# Designing a minibinder against a heptose bisphosphate phosphatase

A tyrosine sits on a surface loop of bacterial D,D-heptose 1,7-bisphosphate phosphatase, just after an aspartate, a histidine and a glycine. This loop and its surroundings form the site for our 80-residue helical minibinder. All structures and binding changes below are calculated by a model that evaluates predicted interfaces, and none is measured.

Target sequence: MTKALFLDRDGIINVDHGYVCDIEEFEFTKGIFELLQLFTQEGYLLFIVTNQSGIGRGYYSQEAFEVLTEWMINTLHDNGIEIQEVQYCPHAPKEKCYCRKPQTGMIDEILKKYTIDLKHSWMIGDKQSDIDLTRNAHIGSSIAIGDRQFQNYDYSFASIQACTEYLQKNIALLSK

Starting binder sequence: RELTAEEFREIIAAMERVFRTHDLSSRELKALFKNLARVYRAVKRSRRLSEEEKEALYDRIYELKKLIRIALERKRRAAQ

Folding the sequences together gives this model.
Amino acid sequence: MTKALFLDRDGIINVDHGYVCDIEEFEFTKGIFELLQLFTQEGYLLFIVTNQSGIGRGYYSQEAFEVLTEWMINTLHDNGIEIQEVQYCPHAPKEKCYCRKPQTGMIDEILKKYTIDLKHSWMIGDKQSDIDLTRNAHIGSSIAIGDRQFQNYDYSFASIQACTEYLQKNIALLSK
Amino acid sequence: RELTAEEFREIIAAMERVFRTHDLSSRELKALFKNLARVYRAVKRSRRLSEEEKEALYDRIYELKKLIRIALERKRRAAQ
């Protein structure tokens, strides 16, 4: 079984400018390349799991999201980071579905394809729903990013850069 | 201190007026776009606003963002 890193996109990989749907607006967060390189070097498979309600709201098309995602994946790849799979929930918040975080549907789809050591895997997110998903899917550790009041997290940092710096100094946390 | 929903509406309305009443350059449109993103993040982070208030503000923010994108595309085409 392989360890995984499960990542939110908005607020974690890119700065959350609100319904980011094109390349011109996509801004990588400071320190994210170093963070993902660290997990890659430690042998983790990297997965993106993202709520994309802008699709269900009609703000942008699934095709626009897919074009942006392909560009993001290629950019990460050019920096030594392979995203194994992107799972997204296209539904507006009030629609009934099984994929919108903190429900486990996106994680469940990944587990159909990959044998993951969930107990030694990580979730990084900036919303309470990411932390709740960690528990609902039995993922071993959660990292909460930002200045919100979070509940039931394992680690919390003010920014991606702060998280990256901490883990660089504490690499043994990732080797377990 | 956190802003009220009315204060957020006033900020957004001011940005809408600037967009509507001026022939903004590409640089000015990009600056307005960045300022709108800051407002979005402040709304999203708010502990004071209800989810209903946030949803209404998100819709209004998105509509202005869409208009700015259209204006930027027009400027880009005019420069070709």

The tyrosine is the target's Y19. Nearby lie a second target tyrosine, Y59, acidic residues such as D22, E24, E25 and D147, and basic ones such as R57, K94, K127 and R148. The binder faces them mainly with helices 2 and 3.

Every mutation is in the binder. Each design is built on, and compared with, the template: the best design up to that point, initially the starting sequence.

## Design 1: Y40N and K65R

Combining Y40N in helix 2 with K65R in helix 3 is predicted to weaken binding greatly. In the template, Y40 lies against the target loop from D16 to Y19, while K65 hydrogen-bonds to the backbone of target G18 and forms a salt bridge with target E25. Asparagine removes the aromatic ring, and arginine keeps the charge but changes its shape. The mutant cannot be placed reliably on the target, and we cannot divide the loss between the mutations.

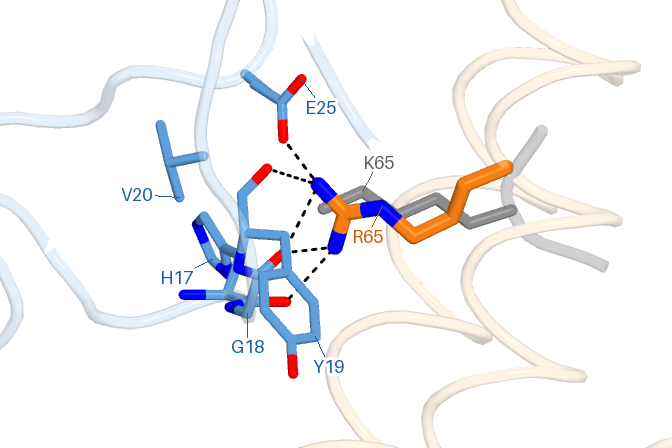
K65R beside target H17, G18, Y19, V20 and E25, with the old side chain in gray, the new one in orange and target residues in blue. These views use one predicted model apiece and draw its polar contacts as dashes; only those that persist from model to model count as bonds in the text.

## Design 2: D59K

D59K, in helix 3, leaves predicted binding about the same. The binder's aspartate accepts a hydrogen bond from target Y59, whereas lysine only grazes that residue. Since even a charge reversal is tolerated, this bond probably contributes little. The template stays.

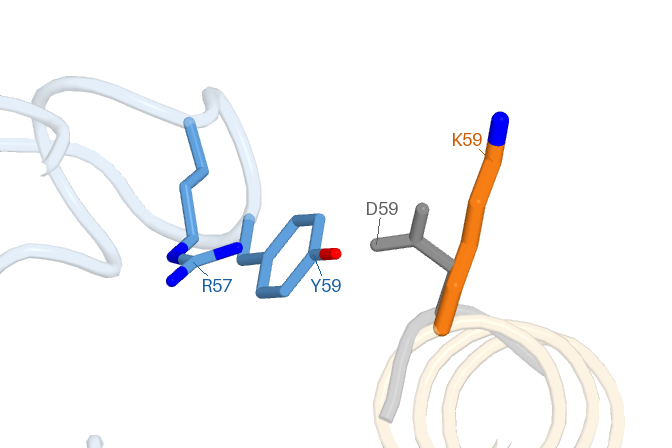
D59K with target R57 and Y59.

## Design 3: R47E

With R47E, predicted binding hardly changes. R47 sits in the loop after helix 2 and rests against target Q149, while glutamate finds no lasting partner. The position appears peripheral, and the mutation is not kept.

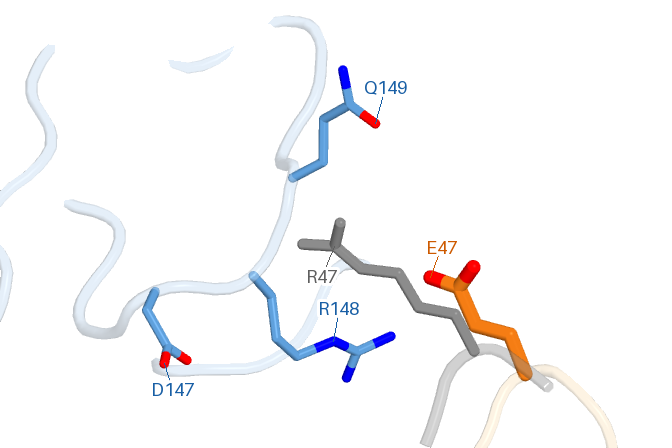
R47E near target D147, R148 and Q149.

## Design 4: R47M

R47M is neither a better nor a poorer predicted binder. Methionine also gives up the contact with target Q149. Positive, negative and nonpolar side chains all perform alike here, which suggests that the contact is dispensable. R47 remains.

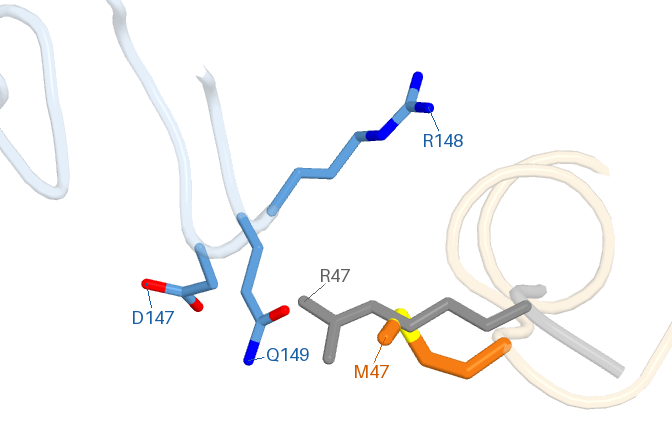
R47M alongside target D147, R148 and Q149.

## Design 5: K44R

The helix 2 mutation K44R has no appreciable effect on predicted binding. Like lysine, arginine forms a salt bridge with target D16 while sitting close to the positive K127 and R148 of the target. Both attraction and repulsion persist, and the binder's R45 loses its salt bridge to target D147 at no evident net cost. We keep the template.

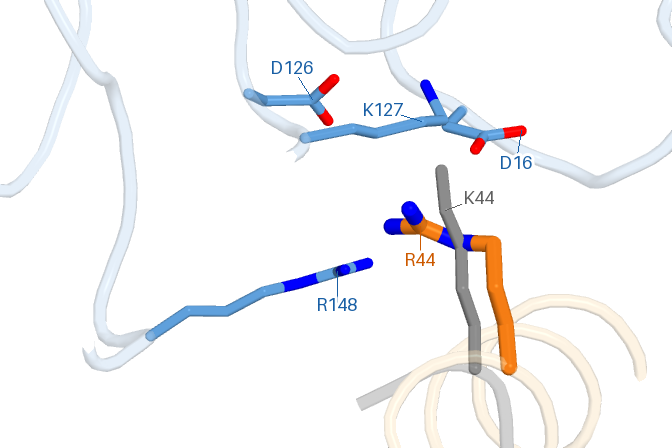
K44R among target D16, D126, K127 and R148.

## Design 6: R41K and K44Q

Together, R41K and K44Q in helix 2 leave predicted binding roughly level. R41 hydrogen-bonds to target H17, but K41 merely brushes target D16. Neutral Q44 gives up the D16 salt bridge, escapes the like-charge crowding and hydrogen-bonds to target R148. Elsewhere, the binder's R45 comes near that same positive residue, and Y40 loses touch with target H17. Gains and losses may cancel, and neither mutation is retained.

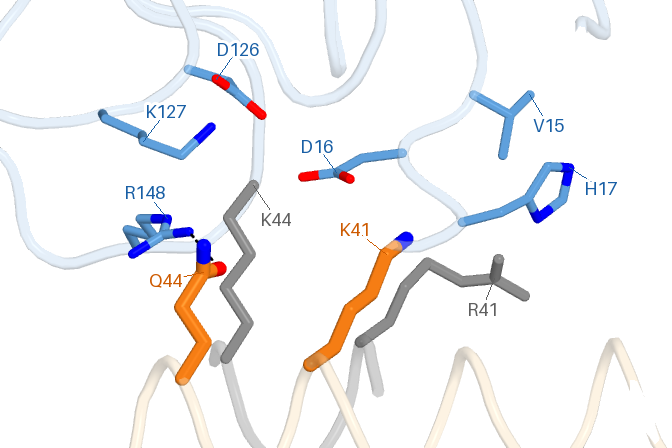
K44Q and R41K with target V15, D16, H17, D126, K127 and R148.

## Design 7: Y40T and Y58V

The design with Y40T and Y58V is a far poorer predicted binder. In the template, Y40 from helix 2 and Y58 from helix 3 both pack against target Y19. Threonine and valine are short, beta-branched and less suited to helices, and no dependable binding arrangement emerges. Lost aromatic packing is a plausible cause, though either mutation could be responsible.

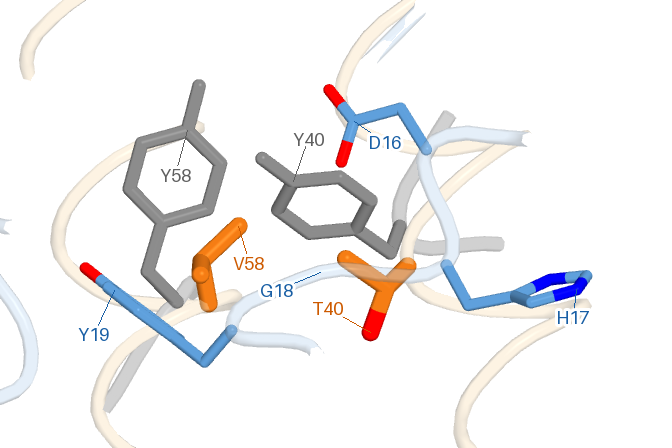
Y40T and Y58V with target D16, H17, G18 and Y19.

## Design 8: Y40R and Y62L

Predicted binding weakens sharply with Y40R and Y62L. In the template, Y40 covers the target's D16 to Y19 loop, and Y62 in helix 3 packs against target Y59 and hydrogen-bonds to its backbone. Both rings disappear, and leucine cannot make that bond. The mutant's position on the target is uncertain, so we learn little about L62 itself.

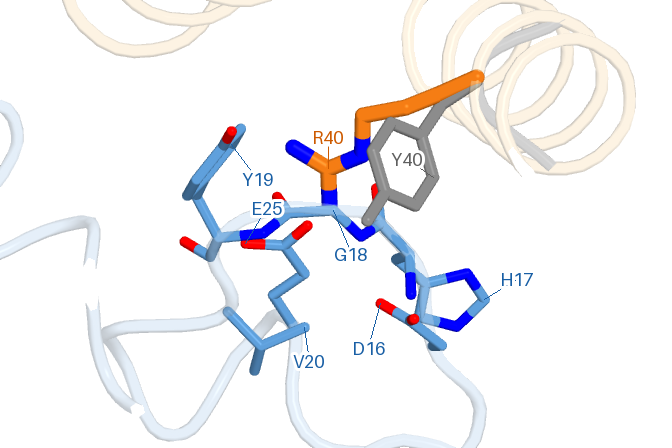
Y40R, laid onto the earlier design's pose, with target D16, H17, G18, Y19, V20 and E25.

## Design 9: Y40H

Y40H alone is predicted to weaken binding severely. Histidine is aromatic, but smaller and more polar than tyrosine, and the model no longer settles on a trustworthy complex. This isolates position 40: aromaticity by itself is not enough. The target loop probably needs tyrosine's broader face, particularly over G18, where the absence of a side chain allows close approach to the backbone.

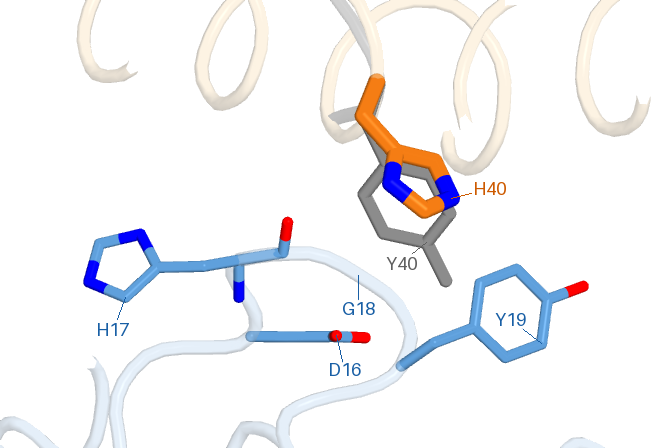
Y40H, overlaid on the earlier design's pose, with target D16, H17, G18 and Y19.

## Design 10: F33R

F33R, in helix 2, is predicted to strengthen binding. Phenylalanine rests on target E25, offering a nonpolar ring to an acidic patch. Arginine instead forms a salt bridge with target E24. The better charge match likely explains the gain, even though the binder's R69 loses its bridge to target E25. This design becomes the template.

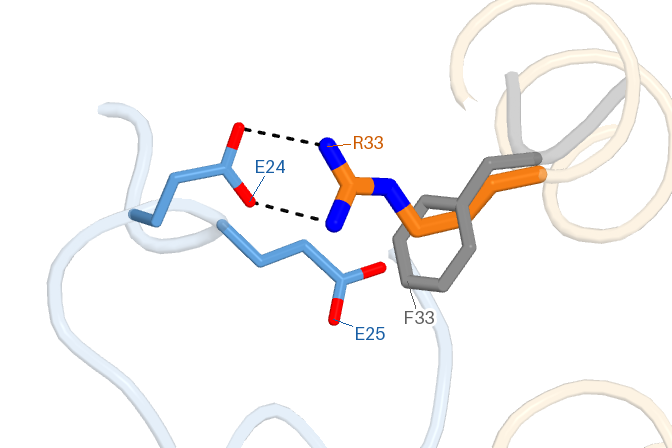
F33R facing target E24 and E25.

## Design 11: Y40R

On the new template, Y40R makes a much poorer predicted binder. Here Y40 packs against target G18 and Y19. Arginine keeps those contacts and adds a salt bridge to target D16, while the binder's Y62 gains contact with target Y19.

The contacts alone would suggest an improvement, so they do not explain the result. One inference, consistent with every replacement at position 40, is that tyrosine's large, rigid ring fits this loop especially well. We retain Y40.

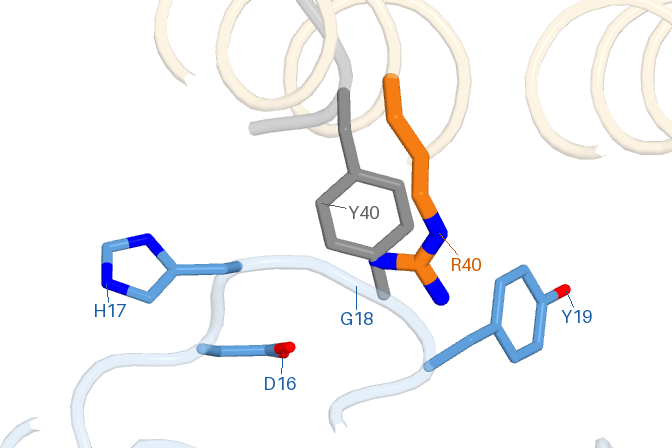
Y40R against target D16, H17, G18 and Y19.

## Design 12: K65Y

A large drop in predicted binding follows K65Y. Lysine's flexible chain lets its charged tip reach both the backbone of target G18 and the carboxylate of target E25. Tyrosine is bulky and neutral, and it yields no credible placement of the binder. Lysine's charge, slim shape or both probably matter. Design 1 cannot tell us whether arginine would serve, because it also changes Y40.

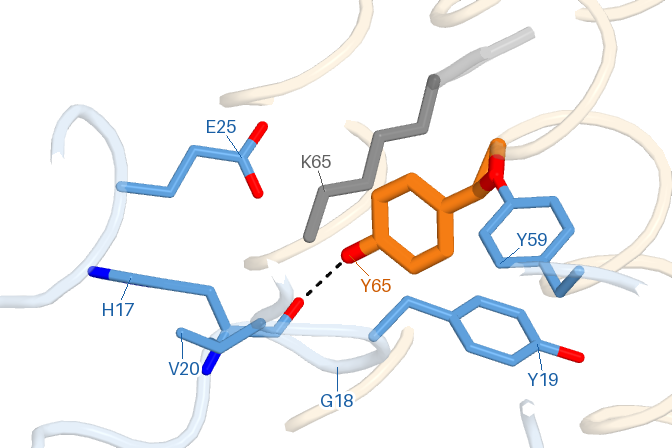
K65Y with target H17, G18, Y19, V20, E25 and Y59.

## Design 13: E55D

E55D, in helix 3, gives a better predicted binder. Glutamate forms a salt bridge with target R57, while aspartate pairs with both R57 and K94 of the target. The binder's R45 also gains packing against target R148. The charge is unchanged, so the shorter side chain probably positions it better within this basic patch. D55 joins R33 in the template.

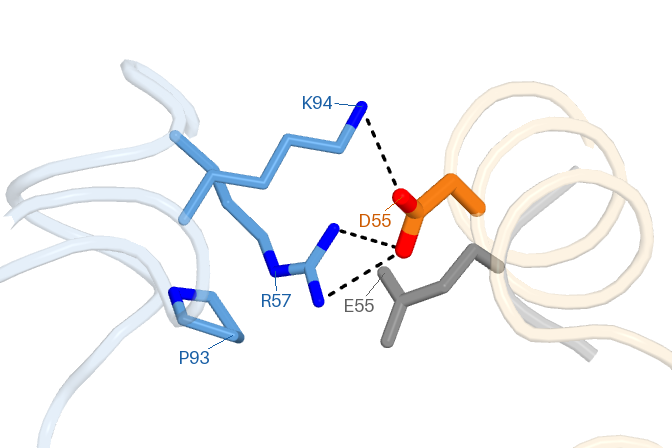
E55D beside target R57, P93 and K94.

## Design 14: R41M and D55E

Pairing R41M with D55E is predicted to weaken binding. In the current template, R41 hydrogen-bonds to the backbone of target D16, whereas methionine can only pack against that residue. E55 retains target R57 but loses K94, and the binder's R45 loses its packing on target R148. Undoing the gain from design 13 could account for the decline, so the effect of M41 remains unknown. The template is unchanged.

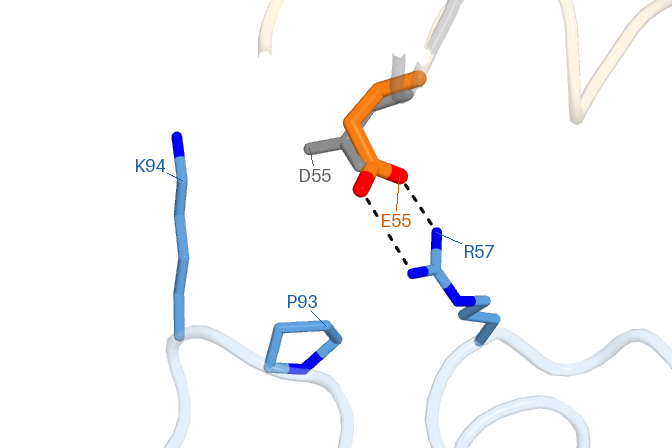
D55E with target R57, P93 and K94.

## Design 15: A42G and Y62M

Predicted binding strengthens with A42G and Y62M. Position 42, in helix 2, has no persistent target contact as either alanine or glycine. At position 62, methionine gives up tyrosine's hydrogen bond to the backbone of target Y59 but packs against both Y19 and Y59 of the target. The binder's Y58 gains packing on target Y59 and its K65 on target E25, while R45 loses its packing on target R148.

A flexible, nonpolar methionine may settle more easily between the target's rings. However, glycine could act indirectly through the helix, and neither mutation is tested alone. Both enter the template.

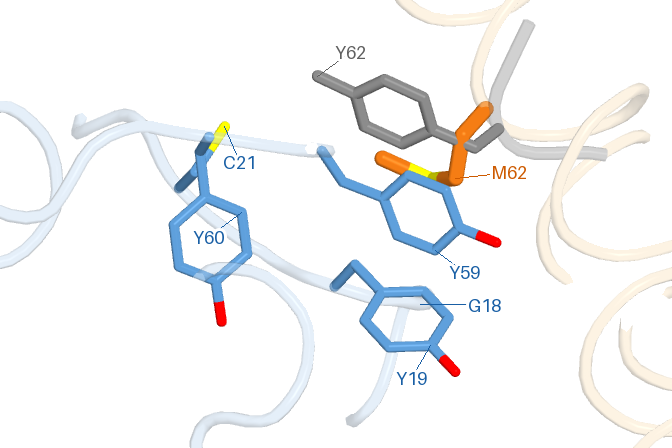
Y62M among target G18, Y19, C21, Y59 and Y60.

## Design 16: Y58I and M62Y

Y58I with M62Y produces a far poorer predicted binder. Both positions still pack against target Y19 and Y59, and Y62 regains its hydrogen bond to the Y59 backbone. However, the binder's D59 loses a backbone hydrogen bond with target Y59, and K65 loses its packing on target E25.

These modest changes do not fully explain so large a drop. Beta-branched isoleucine may be a poor substitute for a ring, as valine may be in design 7, but both designs carry a second mutation. Neither change is kept.

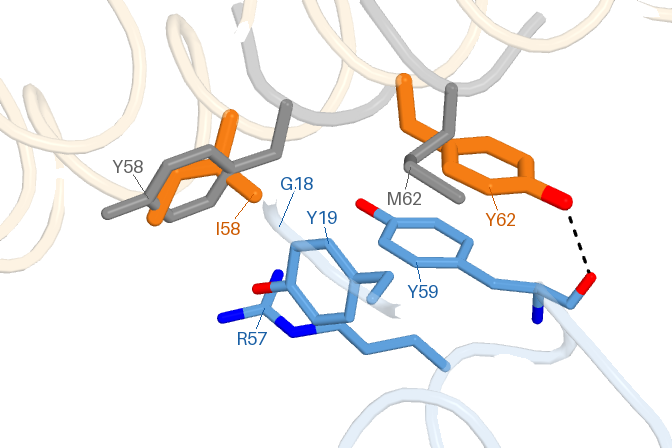
M62Y and Y58I with target G18, Y19, R57 and Y59.

## The resulting binder

Design 15 is the best overall. It carries F33R, A42G, E55D and Y62M, has a confidently modelled interface, and is a far better predicted binder than the starting sequence.

Final binder sequence: RELTAEEFREIIAAMERVFRTHDLSSRELKALRKNLARVYRGVKRSRRLSEEEKDALYDRIMELKKLIRIALERKRRAAQ

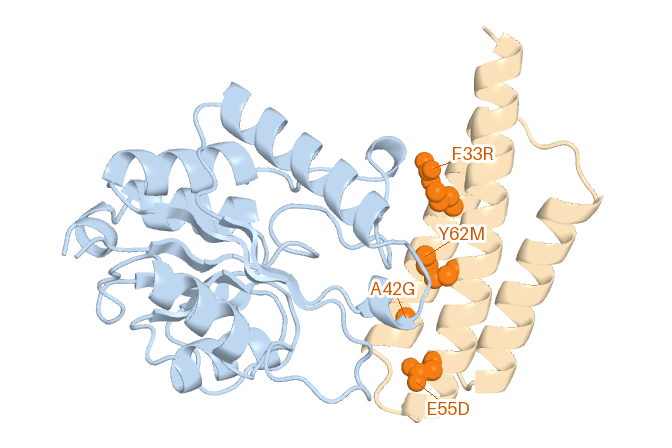
The whole final complex, with the target in pale blue, the binder in pale orange and side chains that differ from the start as orange spheres.

## What this target wants from a binder

The predictions favor close packing around the target's Y19 and Y59. The clearest preference is for tyrosine at binder position 40, covering the loop from D16 to Y19. Beside it, they favor Y58 with a flexible, nonpolar M62, although the evidence for both comes from paired mutations, and M62 arrives together with G42.

Around this center, the predictions favor complementary charges: arginine at binder position 33 for target E24, and lysine at 65 for target E25 and the loop backbone. At binder position 55, they prefer aspartate to glutamate. Its salt bridge to target R57 persists in the final model, but the one to K94 does not, making that contact less certain.

Binder positions 44, 47 and 59 tolerate the substitutions tried, as does lysine at 41 when paired with Q44. The predictions argue against replacing Y40, even to gain a salt bridge, and against tyrosine at 65. More tentatively, they discourage trading the ring at 58 for a beta-branched side chain.